The target is a STAS/SEC14 domain-containing protein from Sphingomonas.

Target sequence: MYTVVPDPIHPLVRIHLSGFFDSAEVAVFWREEQDVARDAFARHGLYDLLIETPGGGPQGQEVLDAFRRIVTESPVKARRIAIVSGSTLLRMQIRRVFVSDTFQVFATTAEAEAWLTSLVADAAATVA

Starting minibinder: MSYDTRRALRILDRVYDHLMDYYYNIAPEIDTDKVLRLIDEDDDEPFSRETLRILIRIFEDVADEVKNPEGVRRIIRALRRELAA

Here is the predicted structure of the unmutated complex.
């Protein structure tokens, strides 16, 4: 089960993922993400992606590989992607698949939001 | 990320497949002795106290995720003995 919700003010798209997915389900929810992301990008010129996985645990490895491939090939790109998981095993599973300065895994939403905000603050400081 | 965190995650990566074989019920028990050997084989440098604290926290979280945590608890006890030494 999933939801994709654009933030009404900030350049941010929030996703909640729960349960186990297969590759076809990943493709479906990502298409919905791309529609929301396209609008966010048009409105703000950029957007961040925050993915929360409440109650989730390790997924099939082929699901993680499919997600990486779809994200990499998608025409609308987030500036940064933050994934939140309370599962140490899932966080490590994600780290083993994704290596990027713009893709990070966190134990809590607060940590993820702090990281997303720090990049915005750093970019503003650089422009000044 | 800190040196200690990076080292702890490298160690977790080294043992990860063994933990997941147990998590998915492919292996009926965690081979505690093998996991401890893999932890000790990471590199030549002794573990700092901070690396040990991070490793203990990681394995405590793993113990909460698995159905039968006794093998993981034995790993935690071994790490705590080293921290106390």
């Amino acid at each position: 089960m999933y939801t994709v919700v654009p933030d009404p003010i900030h350049p941010l798209v929030r996703i909640h993922l729960s349960g186990f997915f297969d590759s076809a389900e990943v493709a479906v929810f990502w298409r919905e993400e791309q529609d929301v992301a396209r609008d966010a990008f048009a409105r703000h010129g950029l957007y961040d992606l925050l993915i929360e996985t409440p109650g989730g645990g390790p997924q099939g490895q082929e699901v993680l590989d499919a997600f990486r491939r779809i994200v990499t090939e998608s025409p609308v790109k987030a500036r940064r992607i933050a994934i939140v998981s309370g599962s140490t095993l899932l966080r490590m599973q994600i780290r083993r698949v994704f290596v990027s300065d713009t893709f990070q895994v966190f134990a809590t939403t607060a940590e993820a939001e702090a990281w997303l905000t720090s990049l915005v603050a750093d970019a503003a400081a650089t422009v000044a | 990320m800190s040196y200690d965190t990076r080292r702890a995650l490298r160690i977790l990566d080294r043992v990860y497949d063994h933990l997941m074989d147990y998590y998915y019920n492919i292996a009926p028990e965690i081979d505690t002795d093998k996991v401890l050997r893999l932890i000790d084989e990471d590199d030549d440098e002794p573990f700092s106290r901070e690396t040990l604290r991070i490793l203990i926290r990681i394995f405590e979280d793993v113990a909460d995720e698995v159905k039968n945590p006794e093998g993981v608890r034995r790993i935690i006890r071994a790490l705590r003995r080293e921290l106390a030494a």

Every structure and binding outcome here is computed, and none has been measured.

How does the starting binder, the first incumbent, fare with Asp13Tyr and Glu65Lys?

Prediction: It ranks far lower, with no reliable pose. Asp13 had formed a salt bridge with target Arg96, while Glu65 hydrogen-bonded to target Ser87 and the backbone of Thr88 and Leu89. Losing either carboxylate could explain the result.

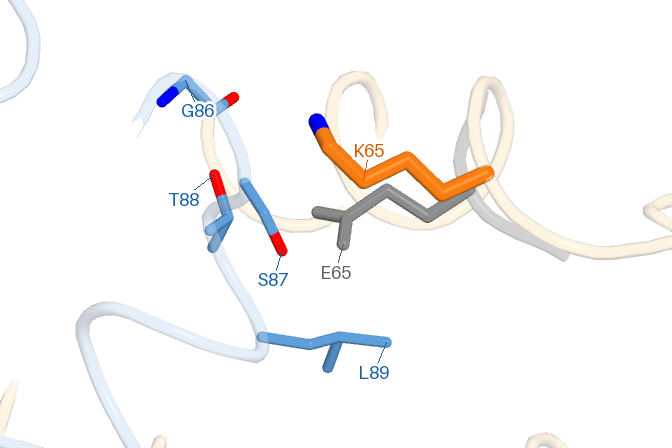
Glu65Lys overlaid on the earlier pose near target Ser87, Thr88 and Leu89, with the old side chain gray, the new orange and the target blue. Throughout, dashed lines are the polar contacts of just the one model drawn; only those that persist from model to model count as bonds in the text.

What do Tyr24Phe, Val62Ile and Ile76Val do to the incumbent?

Prediction: The variant comes out ahead, and all three are kept. In helix 1, Phe24 trades a hydrogen bond to the target's Gln59 backbone for packing against Pro58 and Gln59. In helix 3, Ile62 rests on target Thr88 and Leu89, which valine only grazed. Val76 lies off the interface. Closer nonpolar packing plausibly helps, though credit cannot be divided.

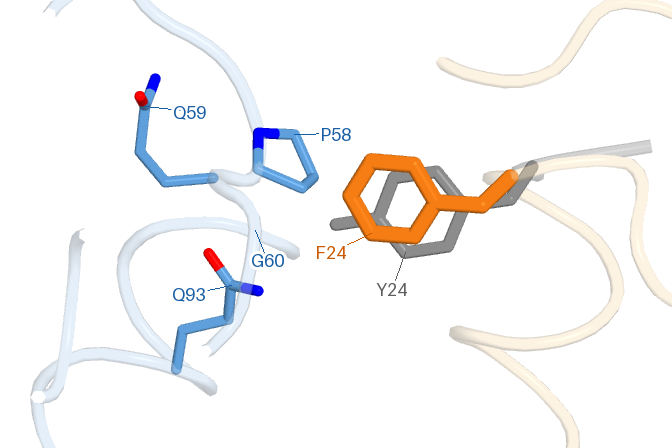
Tyr24Phe beside target Pro58 and Gln59.

Where do Leu9Phe and Ile62Thr leave the new incumbent?

Prediction: The pair ranks lower and is dropped. Phe9 lies against target Arg95, as leucine did. The smaller, polar Thr62 keeps target Leu89 but loses Thr88, a possible cause.

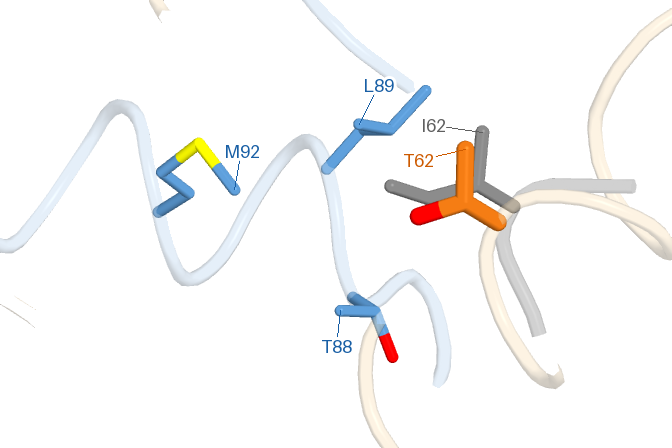
Ile62Thr near target Thr88 and Leu89.

What follows from Ile58Ala and Arg80Glu?

Prediction: This variant ranks higher and becomes the incumbent. Ala58, in helix 3, brushes target Thr88 as before, plus Val127 and Ala128; position 80 makes no lasting contact. Binder Leu9 and Ile54 now reach target Val127, and binder Met20 exchanges target Gln93 for Pro58. The smaller alanine may let the partners settle differently, but its effect is not isolated.

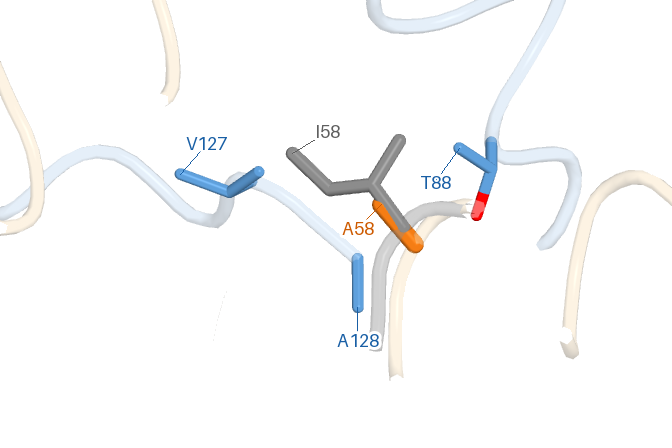
Ile58Ala near target Thr88, Val127 and Ala128.

How do Tyr16Ile, Phe24Arg and Glu65Gln compare with the incumbent?

Prediction: They come out far behind, without a dependable pose. Tyr16 had covered target Met92, Gln93 and Arg96, and Phe24 the Pro58 loop. Both rings go, along with the charge at 65, so no single cause stands out.

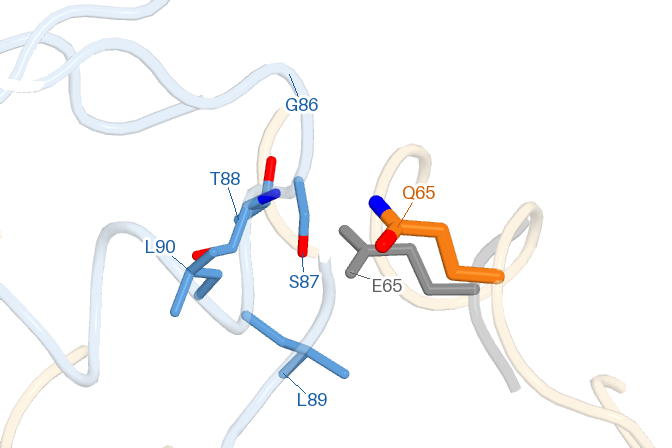
Glu65Gln overlaid on the earlier pose near target Ser87, Thr88 and Leu89.

What happens with Ile62Thr and Glu65Ser?

Prediction: The design ranks far lower, and its placement is uncertain. Both original side chains met target Thr88 and Leu89. Thr62 was less damaging alongside Phe9, which casts suspicion on serine, probably too short to make glutamate's hydrogen bonds.

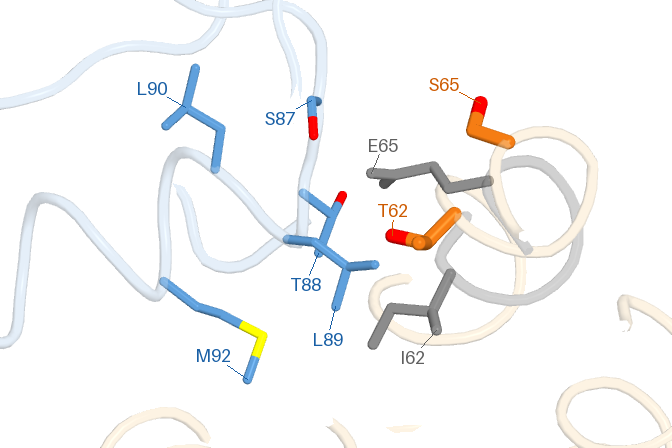
Glu65Ser and Ile62Thr overlaid on the earlier pose near target Ser87, Thr88 and Leu89.

What is the effect of Leu9Val and Leu19Glu?

Prediction: The pair falls far behind, yielding no trustworthy pose. In helix 1, Leu9 had touched target Arg95 and Val127, and Leu19 target Leu89 and Met92. Valine shortens the reach, and a charge against that greasy patch is probably costly.

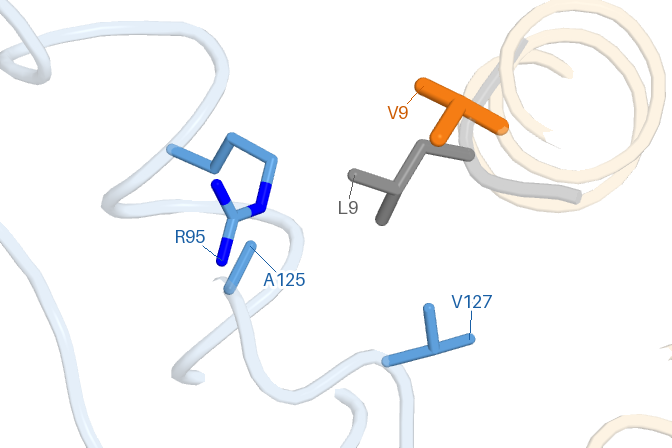
Leu9Val overlaid on the earlier pose near target Arg95 and Val127.

How does a trial of Phe24Tyr, Glu70Asp and Glu80Lys turn out?

Prediction: It ranks far lower. Tyr24 keeps target Pro58 and hydrogen-bonds to Gln93 and the Gln59 backbone, but stops packing on Gln59. The helix 4 mutations sit away from the target. Added hydrogen bonds may not repay the cost of stripping water from a hydroxyl.

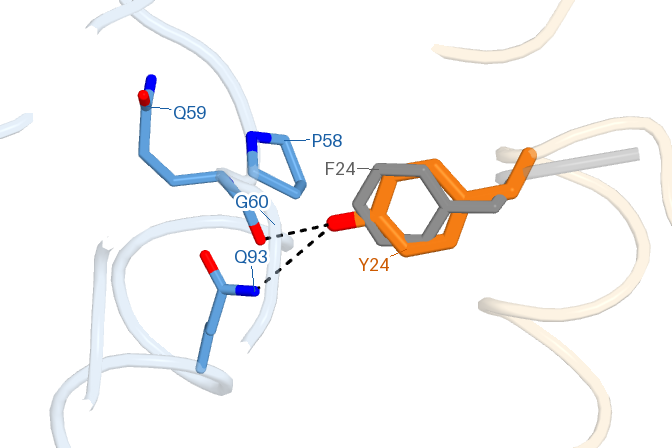
Phe24Tyr among target Pro58, Gln59 and Gln93.

What about Leu12Val with Glu65Val?

Prediction: This variant comes out far behind, with no convincing pose. Leu12 had leaned on target Met92, which valine may not reach. Valine's side chain also cannot supply Glu65's hydrogen bonds.

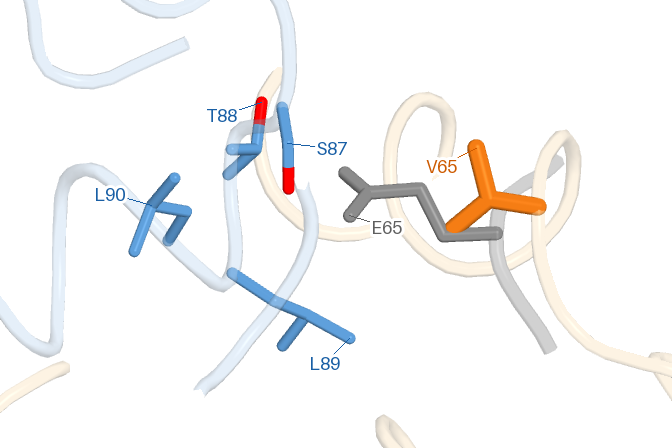
Glu65Val overlaid on the earlier pose near target Ser87, Thr88 and Leu89.

How do Phe24Tyr and Ile62Val fare together?

Prediction: Restoring these starting residues ranks far lower. Tyr24 hydrogen-bonds to target Gln59 and Gln93 but gives up the ring's packing, while Val62 still meets target Thr88 and Leu89. Tyr24 has now appeared in two large setbacks, suggesting a preference for phenylalanine.

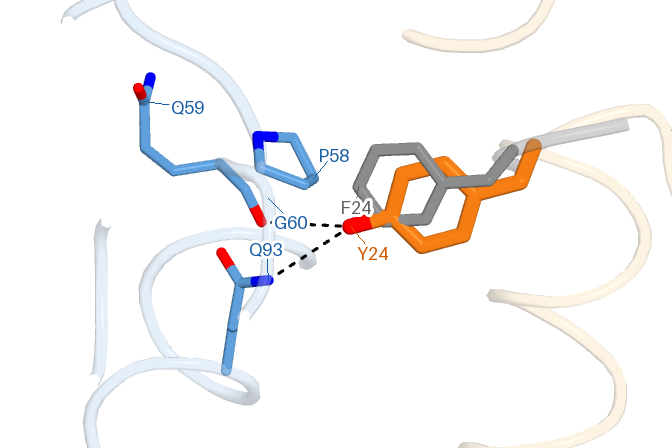
Phe24Tyr near target Pro58, Gln59 and Gln93.

What comes of Phe24Glu, Thr32Val and Ala58Ile?

Prediction: The combination lands far behind. Glu24 loses hold of the target's Pro58 loop, Ile58 only skims target Val127 and Ala128, and Val32 stays clear. Binder Leu19 and Met20 also slip off target Leu89, so the nonpolar contact seems to loosen broadly.

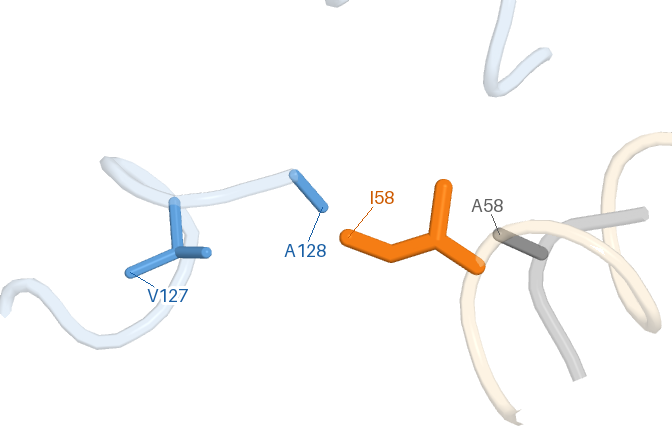
Ala58Ile near target Val127 and Ala128.

Where do Tyr22Leu and Ile30Leu place the design?

Prediction: It comes out ahead and takes over as the incumbent. Neither position, in helix 1 and the following loop, touches the target consistently. Binder Asp17 even loses its salt bridge to target Arg96, and binder Glu65 its packing on Thr88. The contacts do not explain the gain.

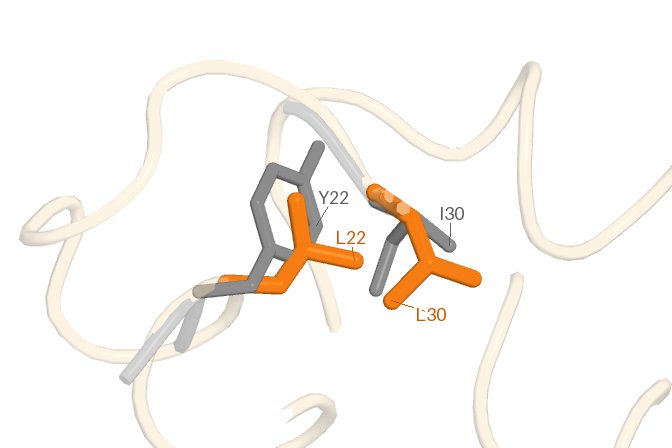
Tyr22Leu and Ile30Leu, with no target residue close enough to draw.

How does this incumbent respond to Phe24Glu and Glu65Met?

Prediction: The variant ranks far lower and has no credible pose. A charge replaces the ring on target Pro58, while methionine offers glutamate's length without its strong hydrogen-bond acceptors. Either could be responsible.

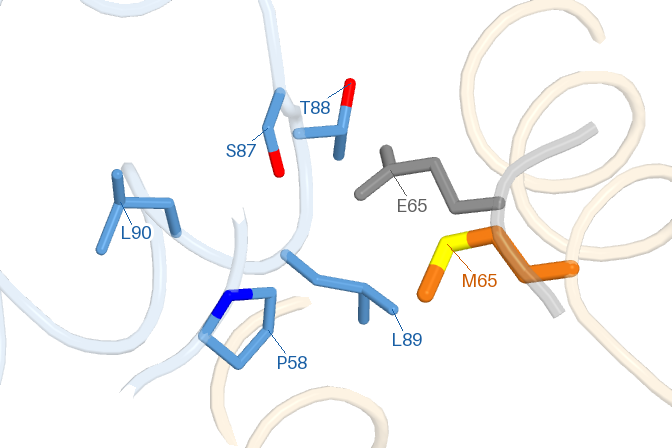
Glu65Met overlaid on the earlier pose near target Ser87, Thr88 and Leu89.

What do Leu12Trp and Ala58Thr bring?

Prediction: They come out far behind. Trp12 keeps target Met92 and adds Arg96, while Thr58 loses a faint touch on target Thr88. The pose shifts: despite new contacts, binder Leu9, Met20 and Asp61 part from target Arg95, Pro58 and Thr88, respectively. The bulky tryptophan may be displacing the binder.

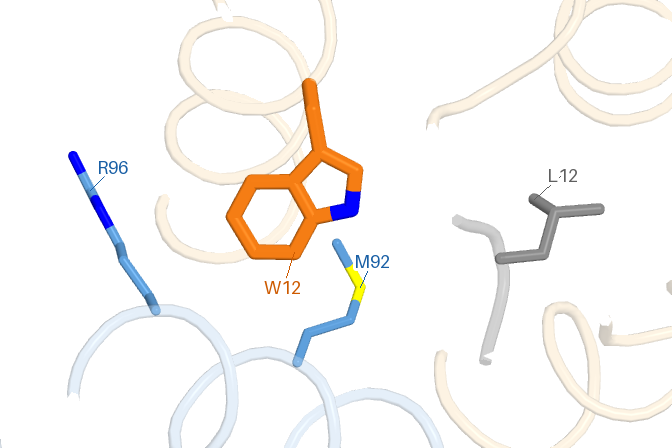
Leu12Trp near target Met92 and Arg96, with the old binder overlaid on the new pose.

What is the result of Tyr16Thr and Glu65Ser?

Prediction: The pair ranks far lower. Thr16 retains target Met92 and Arg96 but misses Gln93. Ser65 merely grazes target Leu89, and glutamate's hydrogen bonds are gone. Binder Asp61 picks up the target's Thr88 backbone and binder Asp17 regains Arg96, apparently without compensating.

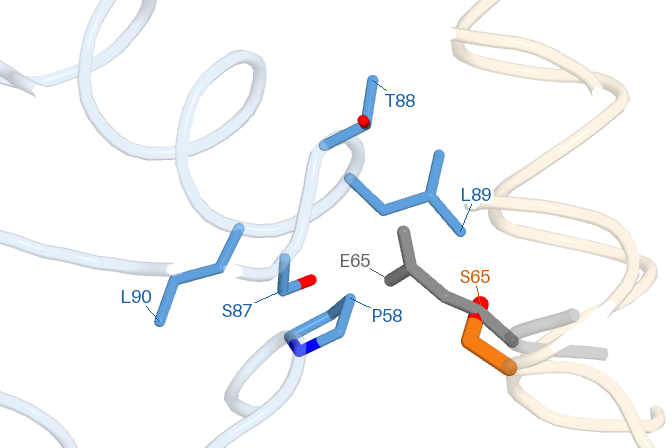
Glu65Ser near target Ser87, Thr88 and Leu89.

How do Met1Ser and Met20Phe compare?

Prediction: They rank lower than the incumbent. Position 1 is away from the target. Phe20 keeps methionine's contacts with target Pro58 and Leu89 and adds Met92 and Gln93. The wider contact does not explain the decline, though a rigid ring may fit less comfortably than a flexible chain.

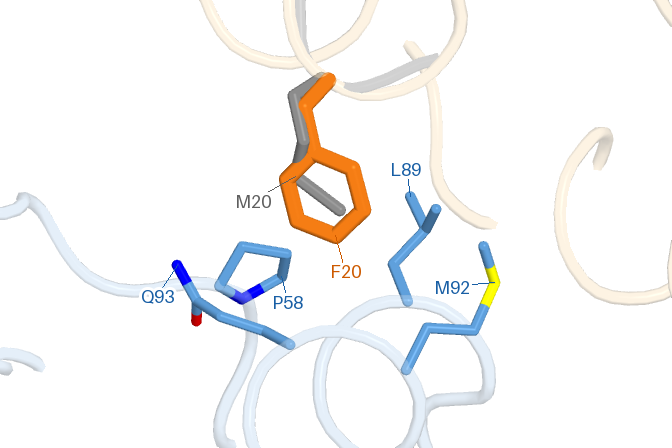
Met20Phe among target Pro58, Leu89, Met92 and Gln93.

The best design is therefore the incumbent carrying Tyr22Leu, Tyr24Phe, Ile30Leu, Ile58Ala, Val62Ile, Ile76Val and Arg80Glu. It ranks far higher than the start in the prediction, with a confidently modelled interface.

Final sequence: MSYDTRRALRILDRVYDHLMDLYFNIAPELDTDKVLRLIDEDDDEPFSRETLRILIRAFEDIADEVKNPEGVRRIVRALERELAA

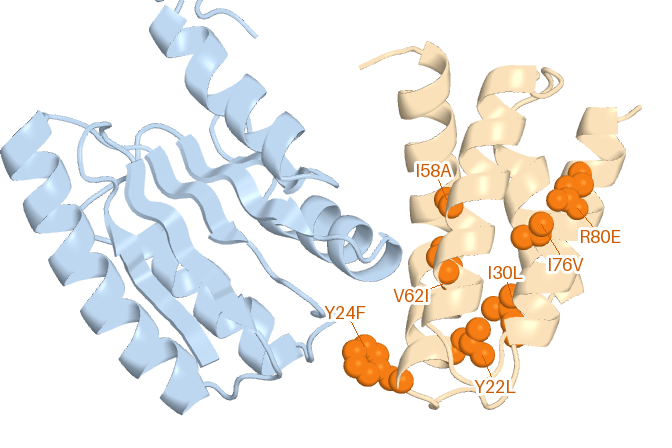
The final complex, with the target pale blue, the binder pale orange and side chains that differ from the start as orange spheres.

The predictions favor a binder that combines a polar anchor with well-fitted nonpolar packing, although mutations always came in groups, so each preference is an inference. The anchor is binder Glu65, hydrogen-bonding to target Ser87 and the Thr88 and Leu89 backbone, where a carboxylate probably suits the exposed amide groups. Every variant replacing it ranks far lower. Beside it, binder Asp61 hydrogen-bonds to target Thr88, Ile62 supplies nonpolar bulk, and a small residue appears preferable at 58.

Along binder helix 1, the predictions favor Phe24 on the target's Pro58 loop, Met20 and Tyr23 over Pro58 and Leu89, and leucines at 12 and 19 on Met92. Binder Tyr16 spans target Met92, Gln93 and Arg96, with Asp13 pairing with Arg96 and Leu9 lying along Arg95. They disfavor a hydroxyl or charge at binder position 24, a charge at 19, shorter side chains at 9, 12, 16 or 62, and bulky rings at 12 or 20, even when those rings touch more of the target.